# A nanobody against the toxin of a toxin-antitoxin system

The target is the cytotoxic translational repressor of a toxin-antitoxin stability system from unclassified Candidatus Nanohaloarchaea.

Target sequence: MNYSFKETAKNSLEELDVDEVKEILRLIEEMIEEGFSHPKVKMIKERNGDWVYRLKVDRENTNHRVFLDYVEGDIKILDIMHRDVAYEGKYGNG

Starting nanobody, numbered sequentially: QVQLVESGGGLVQPGRSLRLSCAASGYSSIFQWMAWYRQAPGKQRELVASISRDGVRTYADSVKGRFTISRDNGKNTVYLQMNSLKPEDTAVYYCNVFLTDYWGQGTQVTVSS

All structures and effects described here are computed predictions, and binding has not been measured.

## Loops facing the target's Tyr3, Glu14 and Leu25

The first candidate changes the nanobody's Gln32 to His. This CDR1 glutamine rests against the target's Tyr3 and hydrogen-bonds to its backbone. Predicted binding is reduced relative to the starting design, which remains the baseline. The complex cannot be modelled reliably; perhaps the rigid ring fits this edge less well than an amide.

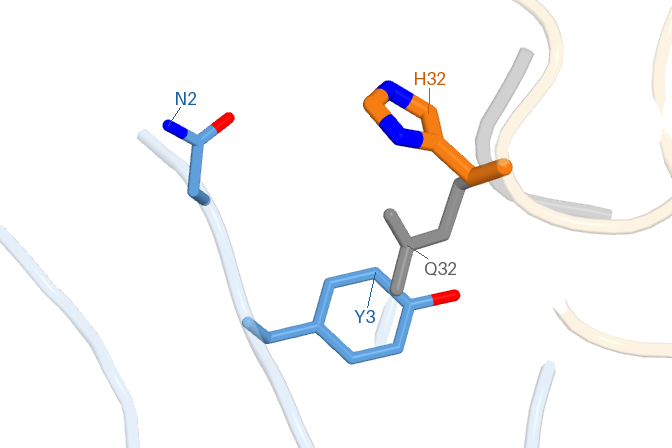
Gln32 to His near target Asn2 and Tyr3, with the old side chain gray, the new one orange and target residues blue. In every panel, a dashed line is a polar contact in that particular model; some don't hold up in repeat predictions, and the text doesn't count them.

In CDR3, Leu99 lies against the target's Lys22, Leu25 and Arg26. With Leu99 to Val, predicted affinity is lower and the binding mode uncertain. The shorter, beta-branched valine may not reach across these helical side chains.

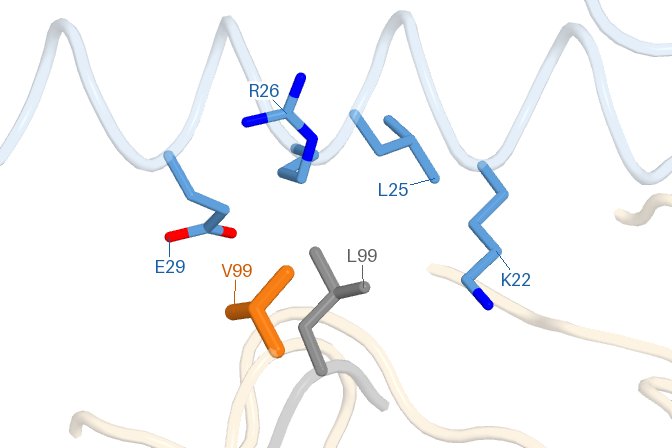
Leu99 to Val, with target Lys22, Leu25, Arg26 and Glu29.

Arg57 to Trp alters a CDR2 residue that only grazes the target's Glu14. Predicted binding is reduced, and no dependable pose emerges. Losing a positive charge near the glutamate could matter, although so faint a contact explains little.

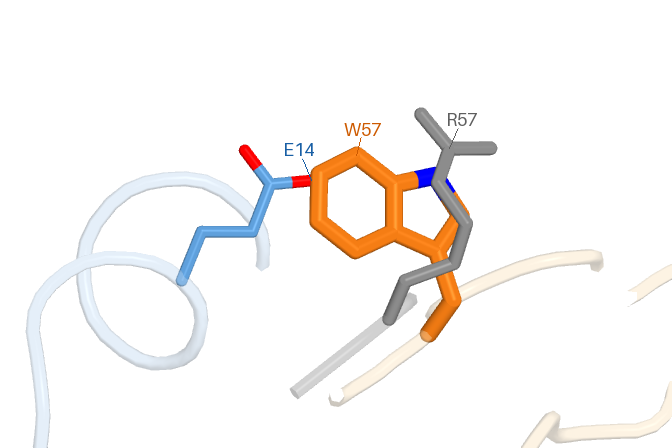
Arg57 to Trp beside target Glu14.

Trp33 in CDR1 hydrogen-bonds to the target's Tyr3 and covers Phe5 and Leu25. Changing Trp33 to Phe lowers predicted affinity and leaves the complex ill defined. Phenylalanine lacks the indole NH and probably covers less of this hydrophobic patch.

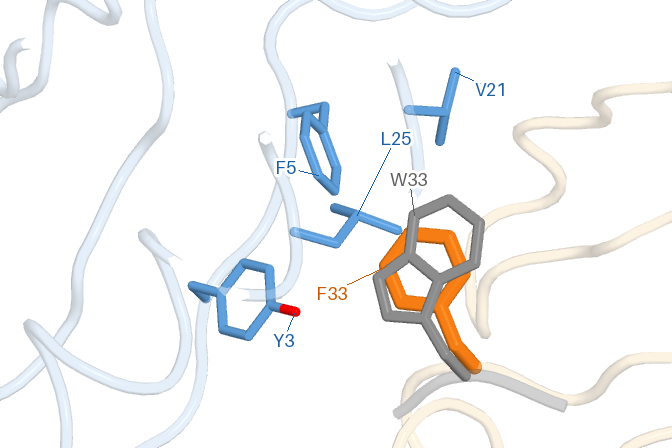
Trp33 to Phe, with target Tyr3, Phe5, Val21 and Leu25.

## CDR2 and the neighbouring loops

Asp54 to Tyr replaces a CDR2 residue that brushes the target's Ser4, Phe5 and Lys10. Predicted binding is reduced, with no trustworthy placement. The ring may crowd this edge, and the negative charge near Lys10 is gone.

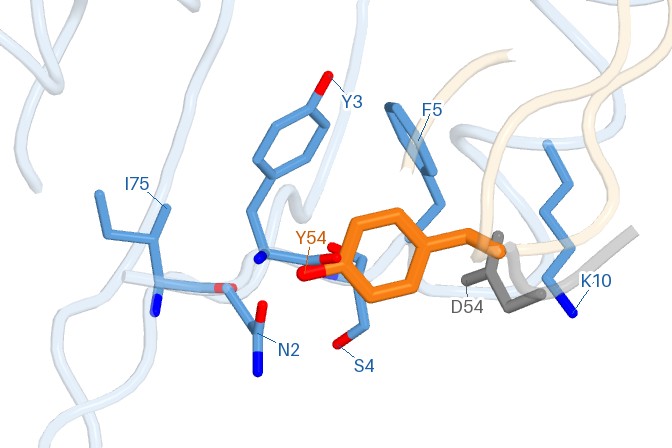
Asp54 to Tyr, laid onto the earlier pose, near target Ser4, Phe5 and Lys10.

The next candidate pairs Ser50 to Gly with Leu99 to Ile. Ser50 in CDR2 skims the target's Val18, while Leu99 meets Lys22, Leu25 and Arg26. Predicted affinity is lower and the pose unresolved. Either glycine's flexibility or isoleucine's branching could be responsible.

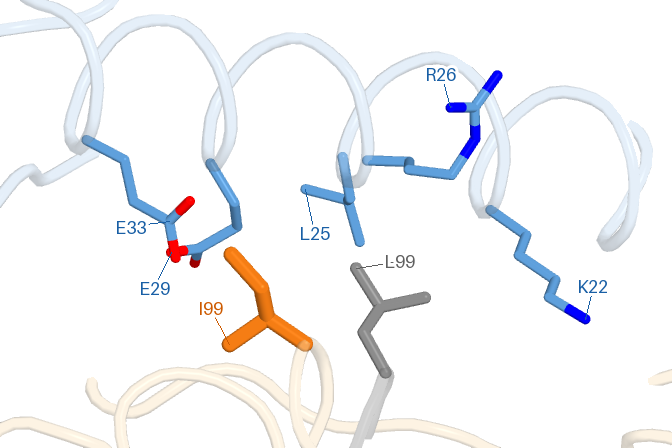
Leu99 to Ile, with target Lys22, Leu25, Arg26 and Glu29.

Val56 to Ile lengthens a CDR2 side chain that sits on the target's Lys10 and Leu13. Predicted binding is greatly improved, and this becomes the baseline. Ile56 keeps both contacts and also reaches Phe5 and Glu14, although the nanobody's Gln32 loosens from Tyr3. The extra carbon probably fills a hydrophobic space between the target's strand and helix.

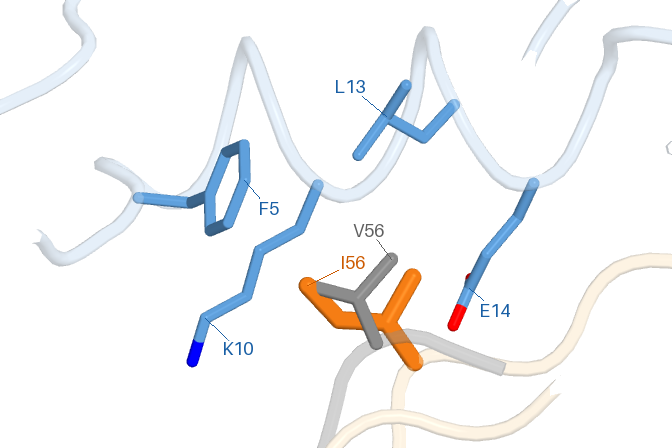
Val56 to Ile among target Phe5, Lys10, Leu13 and Glu14.

Gln32 to Asn shortens the amide that now only brushes the target's Tyr3. Predicted affinity is higher, so Asn32 joins Ile56 in the baseline. Its contact remains faint, but the nanobody's framework Lys64 gains a hydrogen bond to the backbone of target Glu15. The benefit may come from a small shift of the whole nanobody.

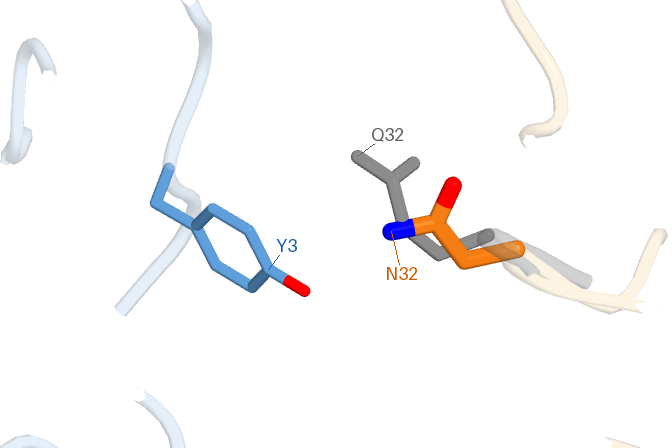
Gln32 to Asn beside target Tyr3.

Thr58 to Ile and Tyr59 to Leu come together in CDR2. Thr58 contacts the target's Leu13, Val18 and Val21, and Tyr59 forms a main-chain hydrogen bond with Val18. Predicted binding is sharply reduced, with no reliable pose. Leucine has the same backbone groups, so the new side chains may instead disturb how this strand sits.

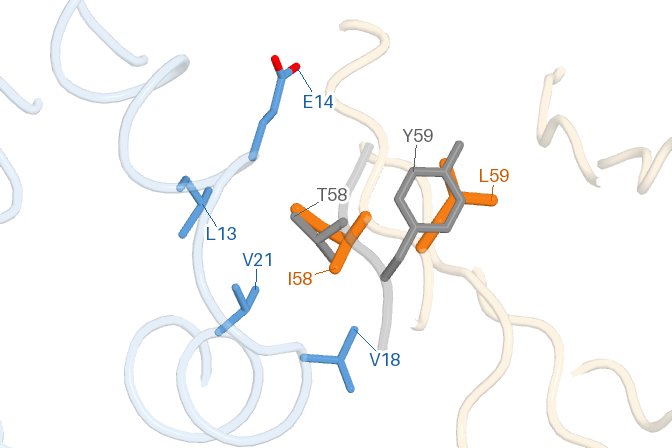
Thr58 to Ile and Tyr59 to Leu, with target Leu13, Glu14, Val18 and Val21.

## The target surface from Leu13 to Leu25

Another candidate combines Trp33 to Ile with Phe98 to Trp. Trp33 hydrogen-bonds to the target's Tyr3 and covers Phe5, Leu13 and Leu25; Phe98 in CDR3 lies on Lys22 and Leu25. Predicted affinity is much lower and the arrangement uncertain. A cavity at position 33, crowding at 98, or both could explain it.

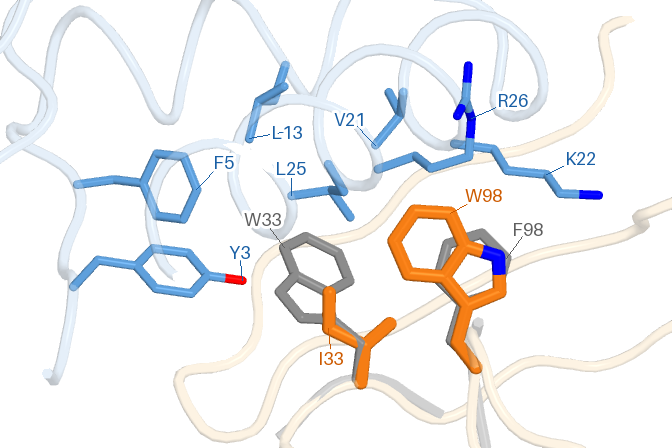
Trp33 to Ile and Phe98 to Trp, laid onto the earlier pose, with target Tyr3, Phe5, Leu13, Lys22 and Leu25.

Thr58 to Ile alone again alters the residue facing the target's Leu13, Val18 and Val21. Predicted binding is greatly reduced. Ile58 keeps those partners, and the nanobody's Asn32 gains a hydrogen bond to Tyr3. However, its Tyr59 loses the main-chain bond to Val18, and its Asp61 loses both packing and a backbone hydrogen bond with target Asp17. The longer side chain appears to prop this strand away from the target.

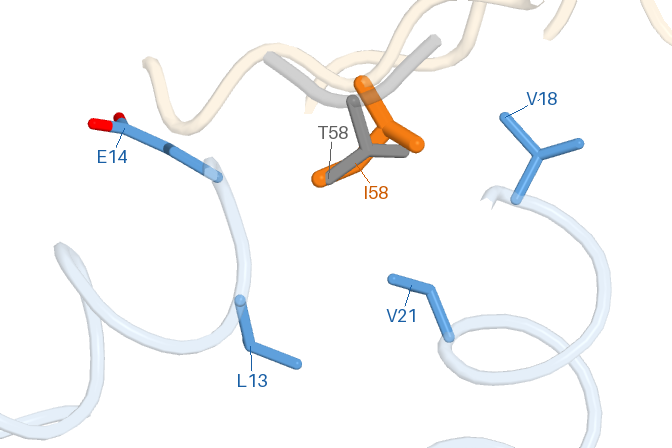
Thr58 to Ile, with target Leu13, Glu14, Val18 and Val21.

Asp54 to Glu extends a residue that has no lasting target contact in this baseline. Predicted binding is essentially unchanged, and Asp54 stays. Glu54 finds no steady partner either, and a new hydrogen bond from framework Tyr37 to target Lys22 brings no evident gain.

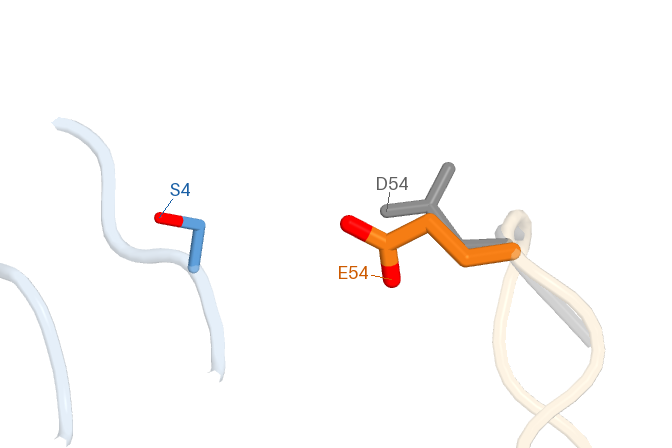
Asp54 to Glu near target Ser4.

Arg57 to Leu and Tyr59 to Ile replace the residue grazing target Glu14 and the one backbone-bonded to Val18. Predicted affinity is far lower, and the pose cannot be trusted. The lost charge or the lost aromatic support for this strand may be responsible, but the effects cannot be separated.

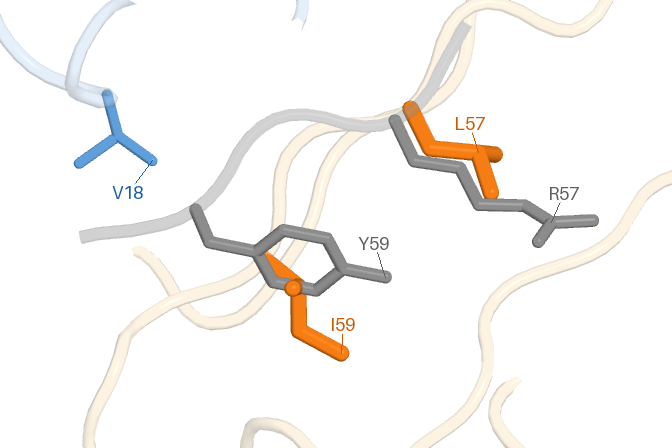
Arg57 to Leu and Tyr59 to Ile near target Val18.

Leu99 to Lys changes a side chain now resting on the target's Lys22 and Leu25. The result is strongly reduced predicted binding, without a credible pose. Lysine probably packs less well on Leu25 and brings a positive charge close to target Lys22 and Arg26.

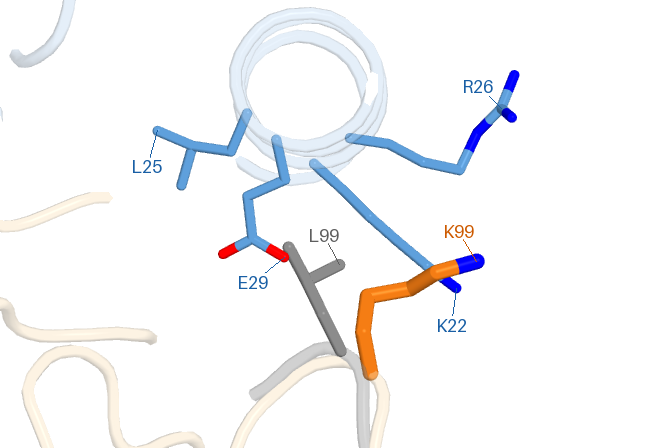
Leu99 to Lys, laid onto the earlier pose, with target Lys22, Leu25, Arg26 and Glu29.

Thr58 to Val accompanies Phe98 to Leu. The threonine faces target Leu13, Val18 and Val21, and the phenylalanine meets Lys22 and Leu25. Predicted binding is improved, and both substitutions enter the baseline. Val58 keeps the same partners, Leu98 contacts only Lys22, and the nanobody's Tyr37 hydrogen-bonds to that lysine. Valine plausibly suits the nonpolar site by replacing a hydroxyl with a methyl without isoleucine's length, though neither substitution can be credited alone.

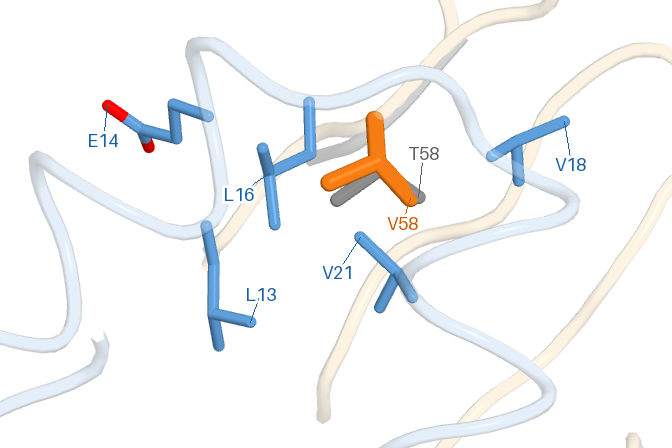
Thr58 to Val, with target Leu13, Glu14, Leu16, Val18 and Val21.

## The rim and the CDR2 contact patch

Ser28 to Ala removes a hydroxyl from a CDR1 residue with no stable target contact. Predicted binding is effectively unchanged, and the serine is retained. Alanine also stays clear of the target, which likely explains the indifference.

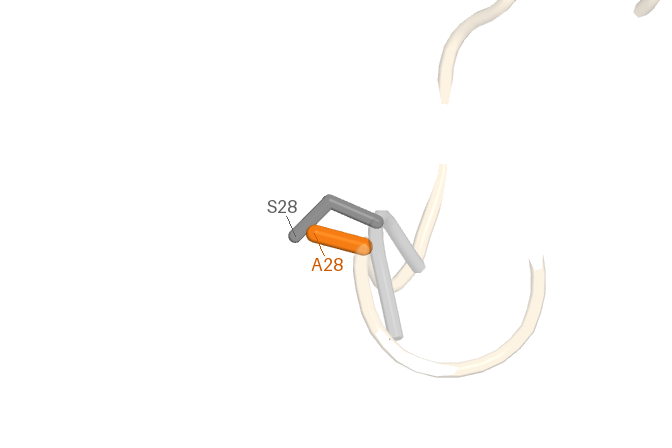
Ser28 to Ala, with no target residue close enough to draw.

Ile56 to Trp enlarges the residue nestled among the target's Phe5, Lys10, Leu13 and Glu14. Predicted affinity is much lower, and no convincing complex forms in the model. The space that accepts isoleucine is probably too small for an indole.

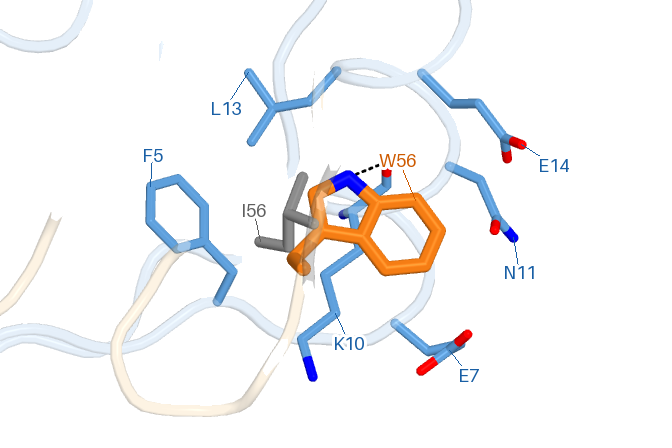
Ile56 to Trp among target Phe5, Lys10, Leu13 and Glu14.

Ser28 to Ala returns with Ser50 to Leu; the first serine is clear of the target and the second skims its Val18. Predicted binding is about the same, so the baseline stands. Leu50 settles against Val18 and Val21, and the nanobody's Trp33 regains a hydrogen bond to Tyr3. Meanwhile its Val58 leaves Leu13, Asp61 stops packing on Asp17, and Lys64 loses its bond to Glu15. The gains and losses seem to cancel.

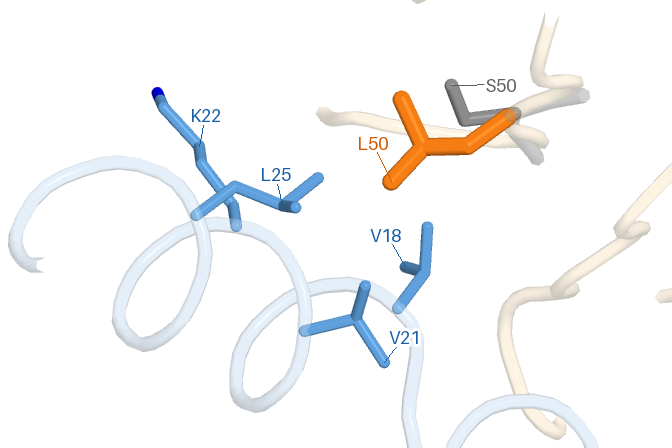
Ser50 to Leu, with target Val18, Val21, Lys22 and Leu25.

## What the target wants from a binder

The best design carries Gln32 to Asn, Val56 to Ile, Thr58 to Val and Phe98 to Leu. Its predicted affinity is much higher than that of the starting nanobody, and its interface is modelled with confidence.

Final sequence: QVQLVESGGGLVQPGRSLRLSCAASGYSSIFNWMAWYRQAPGKQRELVASISRDGIRVYADSVKGRFTISRDNGKNTVYLQMNSLKPEDTAVYYCNVLLTDYWGQGTQVTVSS

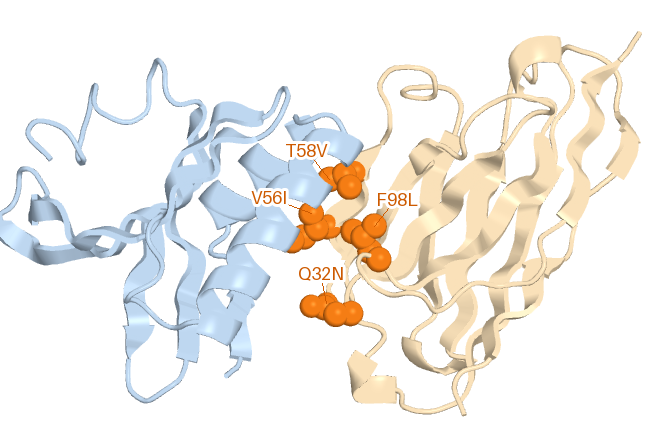
The final complex, with the target pale blue, the nanobody pale orange and the changed side chains as orange spheres.

The predictions favor closely fitted hydrophobic side chains over the target's Phe5, Leu13, Val18, Val21 and Leu25. On the nanobody, this means a broad aromatic at Trp33, a medium aliphatic at Ile56 and a compact one at Val58. Leucines at framework position 47 and CDR3 positions 98 and 99 lie against target Lys22, with Leu99 extending to Leu25, Arg26 and Glu29.

Polar contacts border this core in the final model. The nanobody's Tyr59, Asp61 and Lys64 make backbone-mediated hydrogen bonds with target Val18, Asp17 and Glu15, respectively. Its Tyr37 hydrogen-bonds to Lys22, and its Asp54 forms a salt bridge with Lys10. A small amide is preferred at position 32, and Arg57 is best retained.

The predictions disfavor tryptophan at 56, isoleucine at 58, tyrosine at 54, a smaller residue at 33, and valine or lysine at 99. Added bulk appears to help only where it fills a space without displacing the contacts around it.